# Designing a minibinder for H/ACA ribonucleoprotein complex subunit 2

The target is H/ACA ribonucleoprotein complex subunit 2 from *Macrostomum lignano*.

Target sequence: MGKHKQKKHVQEEDAAEPVVDAEPQEAEVEEAAAAPDGAKVRRPQVKMSYEEQLNYVTPIANPMAPKKVNKKLLKLIRKAKRGKKVHQGVKLIPKLIVKKRQSGIVVIAGDVTPIDVVSHLPLLLEEHSVPYCYSPSKREIGAACGSRRGIALVFVQRHDDFGDLFDKMRDKLLELPLPIS

Starting binder: SREENRRLRRQYYEALEDFRKAVLADPDGTEDLFKALLEKKIEEGKNAGAELLLKTFEKNGFPLEEFRSV

Co-folded model of the target and the binder:
């Protein structure tokens, strides 16, 4: 009555990403060599001010890290990335917290659209007592991780190499209020 | 205090999740319907987090399409 069971699909061999990214860089070098004399290679200035970044956050991106806290969070992310204590990914991070029961803090980008991409995460983090906040710019979070792409979400784990900064930030995140007014 | 902030955040995001589910379940629902859902939650439980969420939406707009466009 039943068909023979197909018991396996081994993993798919989708190696969809590594090779493609390597090639476009050489073309940009040739274009730069054609620039007019005396003109510097023009790079876009990507760094908006904290206040400008706030214009693009969603209305529910709270609690938001205040400006000074945000600078220190980005510094913490940079240090933790060098120590390989930063994880990213909307699917990976919940697994680390729920299934692997790992501790740390979470920083969520406040300018991620559509809102539903990350909107379920704060409740999960509250349920597992994980300190978290929003940071205004997914691009600055990405830059702190060494990526030119925006990163919506990072999980930072403690290590003694940056433990004082980590502990200070964790304590600040636990005290951030929602905006009441 | 940390405990008060955590309770408020939990209530707020519980209310947000209930709102999200309602919006996704009713693609033709109006803003007034989902507002009434939050108002009922506030009435039933002295829910400061749901009240804060409602005030946030009243100030900034109800994000119906932002949930539906996923």

All structures and binding effects here are computed predictions, not experimental measurements.

## 1. V70→T

The binder's last residue, V70, grazes target P114. What happens with threonine, similar in shape but polar?

Prediction: Binding is essentially unchanged. T70 rests against target P114 and D116, while binder R6 loses its hydrogen bond to target E126's backbone, perhaps an even trade. The starting design stays.

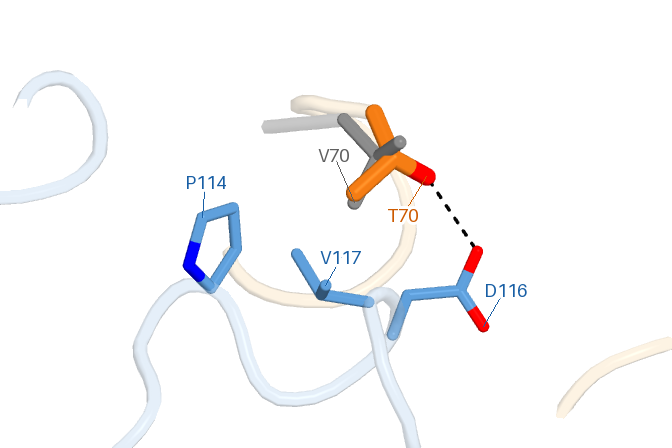
V70→T near target P114, D116 and V117, with the old side chain gray, the new one orange and target residues blue. In every panel, a dashed line is a polar contact in that particular model; the text follows the consensus of the predictions, so the two can differ.

## 2. R2→E, N5→K, L52→N, K59→R

Binder R2 touches target L174 and pairs with E175, whose backbone binder N5 hydrogen-bonds. Binder L52 meets target L178 and I180; binder K59 has no steady partner. What if all four change?

Prediction: This mutant is a far poorer predicted binder and cannot be placed reliably. Charge reversal and lost hydrophobic packing are plausible but inseparable causes.

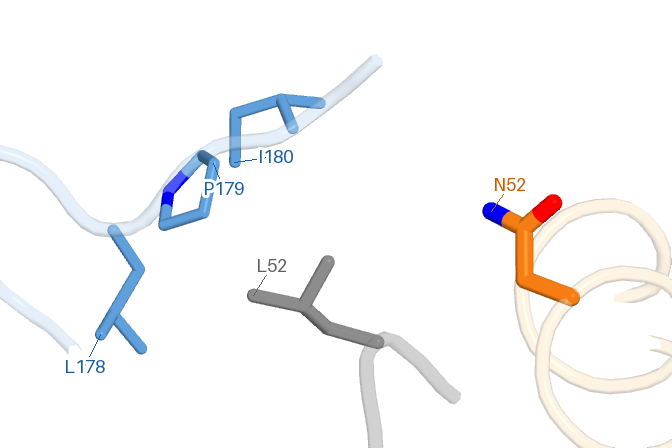
L52→N, overlaid on the earlier pose, near target L178, P179 and I180.

## 3. L16→F

L16, in the binder's first helix, lies against target I60. How does an aromatic ring fare here?

Prediction: Binding holds about level, so leucine stays. F16 reaches target S119 as well as I60, but binder R6 loses hydrogen bonds, possibly offsetting that gain.

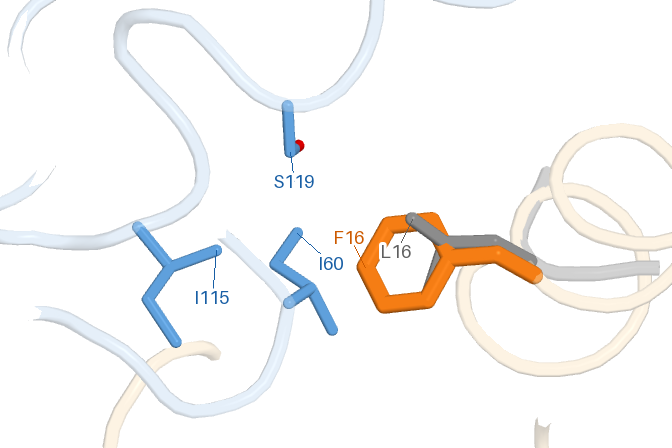
L16→F near target I60, I115 and S119.

## 4. S69→N

S69, in the binder's tail, brushes target P114. Does a longer polar side chain matter?

Prediction: Expected binding hardly moves, and serine stays. N69 merely skims target D116, suggesting a peripheral position.

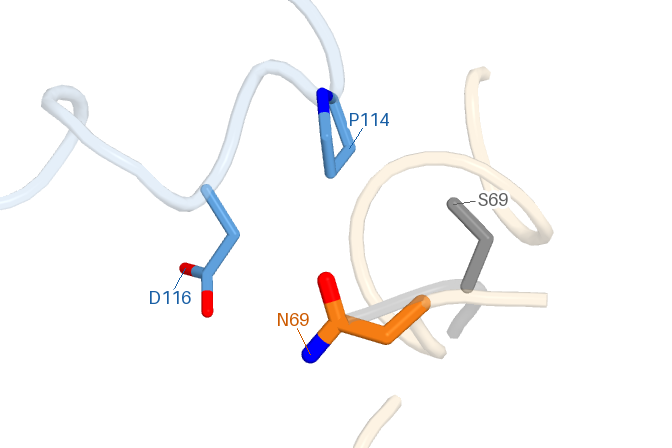
S69→N near target P114 and D116.

## 5. R9→P

R9, in the binder's first helix, forms a salt bridge with target E126 and touches P63 and L178. What does proline do?

Prediction: Surprisingly, this is a comparable predicted binder, though it is not kept. P9 retains only target L178, but binder R6 takes over the bridge to E126, which may compensate.

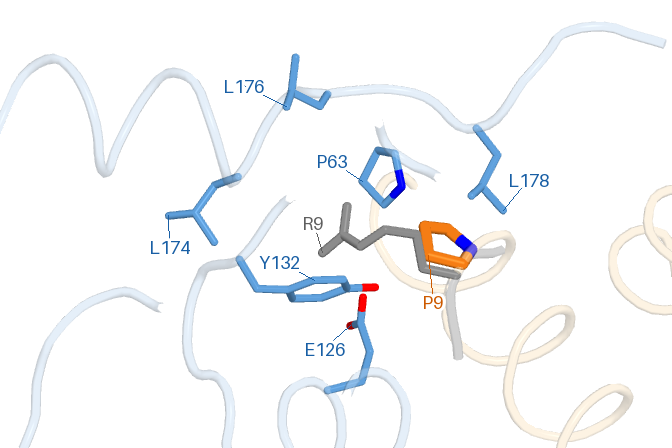
R9→P near target P63, E126 and L178.

## 6. Y12→F, L16→P, F67→N, V70→M

Binder Y12 and L16 contact target L178 and I60, respectively. In the binder's tail, F67 covers target I115, D116 and S119, and V70 grazes target P114. What follows from replacing them together?

Prediction: The changes are predicted to diminish binding sharply, leaving no dependable placement. Proline may distort the first helix and asparagine may forfeit the tail's packing, but neither is tested alone.

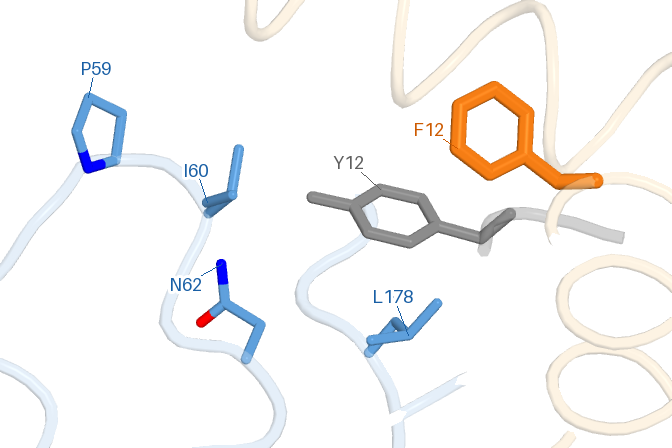
Y12→F, overlaid on the earlier pose, near target P59, I60, N62 and L178.

## 7. F67→Y

Binder F67 sits against target I115, D116 and S119. What if its ring gains a hydroxyl?

Prediction: Modelled binding is much the same, and phenylalanine stays. Y67 keeps the same partners, so the shared ring probably does the work.

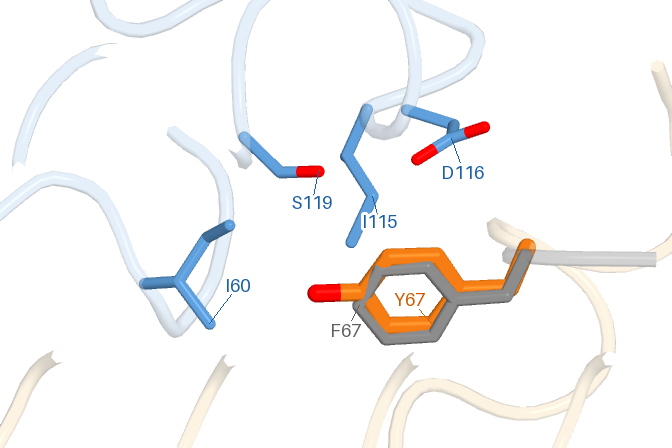
F67→Y near target I60, I115, D116 and S119.

## 8. A48→P

A48, in the binder's third helix, makes no lasting target contact. How does proline fare here?

Prediction: The mutant is a better predicted binder and becomes the best design so far. P48 only brushes target I180, but binder L52 gains target P179 and binder E66 gains target P114. Proline's rigidity may help position the helix.

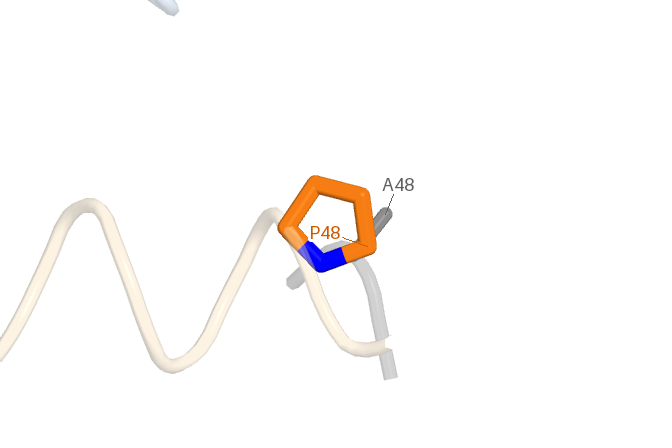
A48→P, with no target residue close enough to draw.

## 9. N5→M

N5, in the binder's first helix, hydrogen-bonds to target E175's backbone and touches P177. What does methionine bring?

Prediction: It is predicted to diminish binding greatly. M5 lies against target E175 and P177, but its side chain cannot donate that hydrogen bond. Binder Y13 also loses its bond to target I60, suggesting the disturbance spreads along the helix.

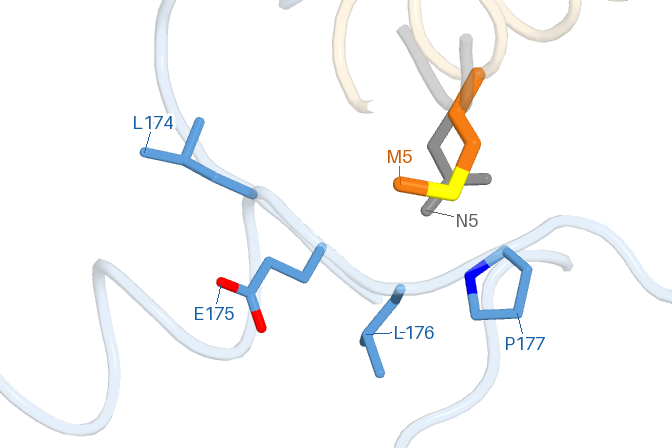
N5→M near target L174, E175, L176 and P177.

## 10. R2→M, Y13→F, R20→H, F67→H

Binder R2 and R20 form salt bridges with target D171 and D116, respectively; binder F67 also touches D116. Binder Y13 nestles against target P122, L123 and Y132, hydrogen-bonding to the I60 and N62 backbone. How does this combination fare?

Prediction: A much poorer predicted binder results. F13 retains the ring's packing and H67 meets target I115, but both salt bridges and the tyrosine's hydrogen bonds vanish. These polar losses probably matter, in unknown proportions.

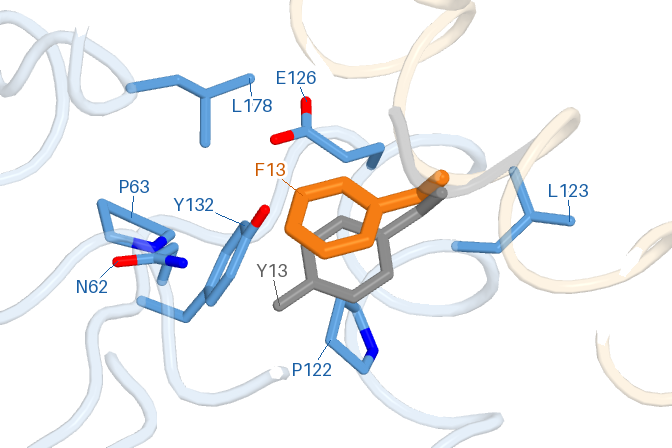
Y13→F near target N62, P122, L123 and Y132.

## 11. T56→I

T56, in the binder's third helix, leans on target P59. What happens with a larger, nonpolar side chain?

Prediction: Isoleucine is predicted to boost binding and joins P48 in the best design so far. I56 still meets P59 and probably suits its hydrocarbon ring better. Binder Y12 also gains packing against target N62.

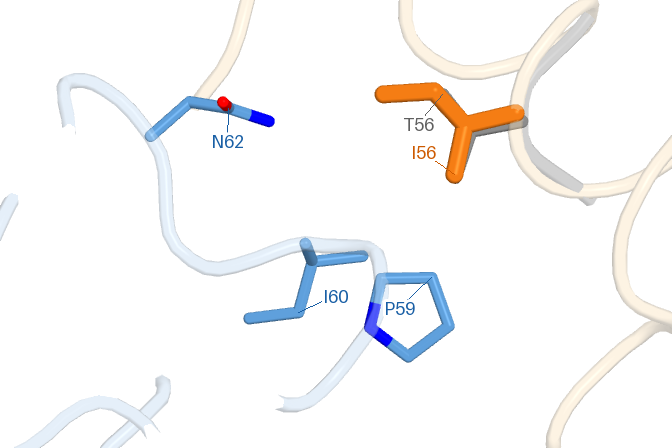
T56→I near target P59, I60 and N62.

## 12. R2→Y, R20→N, E66→F, S69→I

Binder R2 pairs with target D171 and E175, and binder R20 with target D116. Binder E66 contacts target P114 and I115, while binder S69 brushes P114. What if uncharged replacements fill these positions?

Prediction: This is a far poorer predicted binder. F66 spreads onto target T58, P59 and T113, I69 meets target P114, and N20 hydrogen-bonds to target D116. The lost salt bridges may outweigh these gains, though no change is isolated.

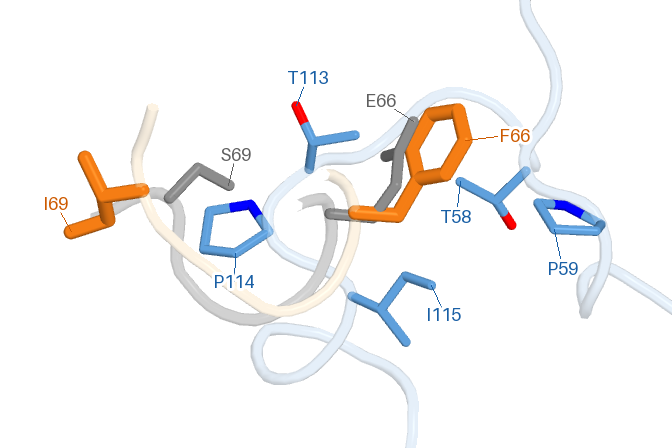
E66→F and S69→I, with the old binder overlaid on the new pose, near target P59, P114 and I115.

## 13. R9→K

Binder R9 now touches target P63, Y132 and L178 and pairs with E126. How does lysine, with the same charge, compare?

Prediction: The swap is predicted to diminish binding severely. K9 loses the salt bridge and Y132, and binder Y12 loses hydrogen bonds to target I60 and N62. Since proline was tolerated in the starting design, the difference may be that no neighbor takes over the bridge here.

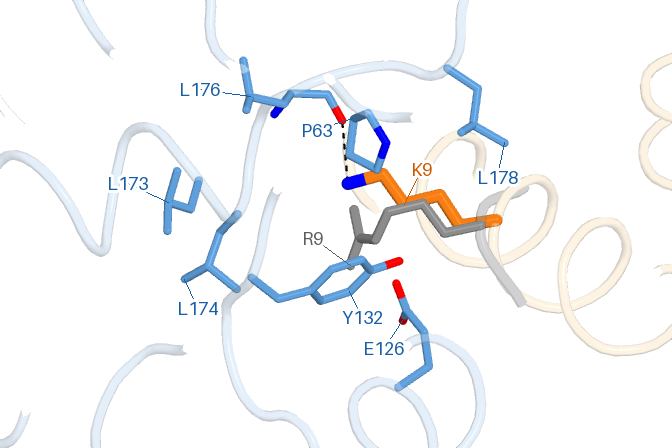
R9→K near target P63, E126, Y132 and L178.

## 14. E17→I

E17, in the binder's first helix, rests on target L123. What does isoleucine do beside that leucine?

Prediction: It makes a much poorer predicted binder. I17 keeps L123 and adds target H120, while binder R9 and Y12 lose some packing. The local contacts do not explain so large a drop.

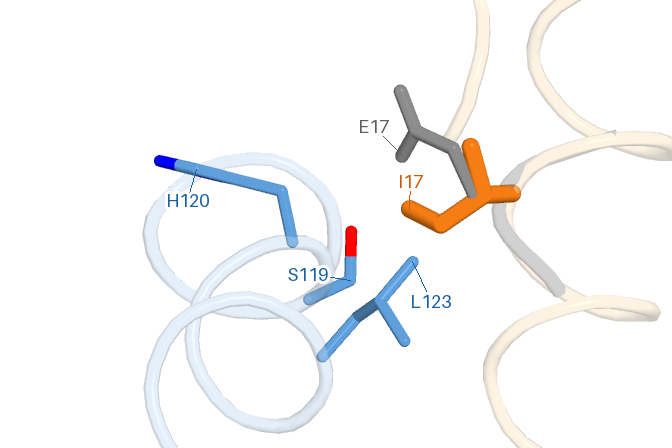
E17→I near target S119, H120 and L123.

## 15. L52→K

L52, in the binder's third helix, lies along target L178, P179 and I180. What if it carries a charge?

Prediction: Lysine is predicted to diminish binding steeply. Of those partners, K52 retains only L178, probably because a charged group suits this hydrophobic stretch poorly.

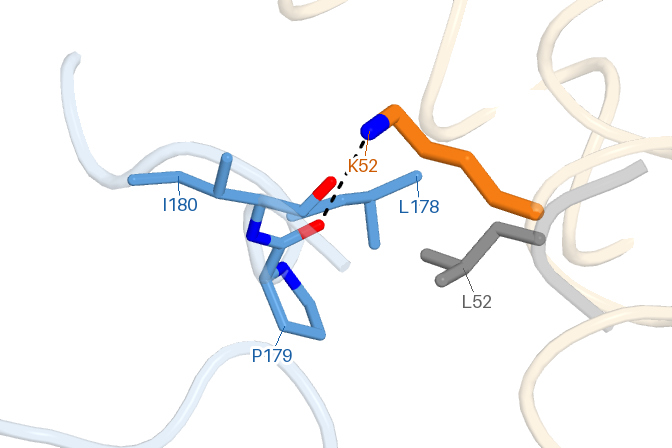
L52→K near target L178, P179 and I180.

## 16. R6→K, L33→A, K35→R, E44→A

Binder R6 now only grazes target E126, while L33, K35 and E44, in the binder's second helix, lack steady target contacts. What comes of changing all four?

Prediction: Together they are predicted to boost binding, giving a new best design so far. K6 forms a salt bridge with E126 and hydrogen-bonds to its backbone. That may help, but the second-helix changes could contribute too.

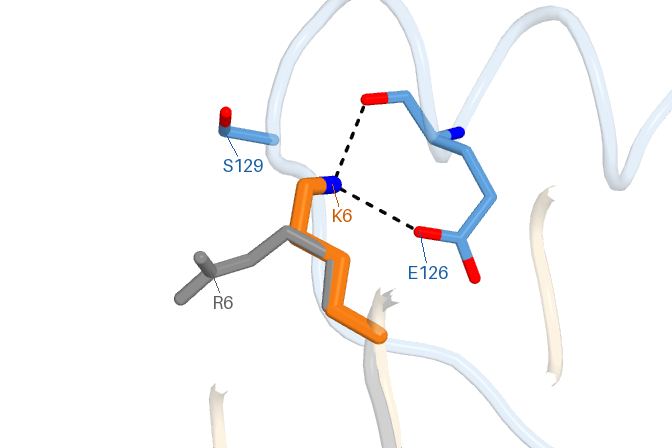
R6→K near target E126 and S129.

## 17. N60→I

Binder N60, a helical turn beyond position 56, also touches target P59. How does isoleucine fare here?

Prediction: The mutant is a poorer predicted binder, so asparagine stays. The isoleucine still meets P59, and the contacts offer no explanation.

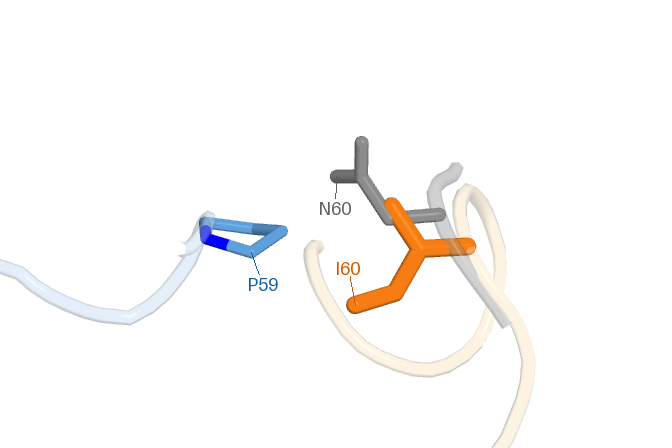
N60→I near target P59.

## What the target wants

The best design overall carries R6→K, L33→A, K35→R, E44→A, A48→P and T56→I, and is a far better predicted binder than the starting design.

Final binder: SREENKRLRRQYYEALEDFRKAVLADPDGTEDAFRALLEKKIEAGKNPGAELLLKIFEKNGFPLEEFRSV

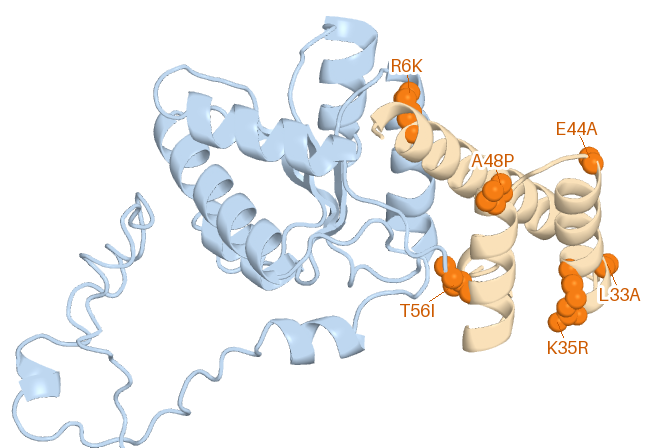
The final complex, with the target pale blue, the binder pale orange and changed side chains as orange spheres.

Along the binder's first helix, the predictions favor positive side chains facing target acids: R2 at D171 and E175, K6 and R9 at E126, and R20 at D116. They also favor hydrogen-bond donors to the target backbone, supplied by binder N5, Y12 and Y13, with the tyrosine rings adding packing. Support for R2, K6, R20 and both tyrosines comes only from contacts and combined changes.

On the binder's third helix, they favor proline at 48 and hydrophobic side chains at 52 and 56, facing target L178 to I180 and P59, respectively. The binder's tail accepts phenylalanine or tyrosine at 67 and modest changes at 69 and 70.

The predictions discourage lysine at binder positions 9 and 52, methionine at 5, and isoleucine at 17 or 60. Neither conserving a charge nor adding hydrophobic surface is enough to guarantee that predicted binding holds.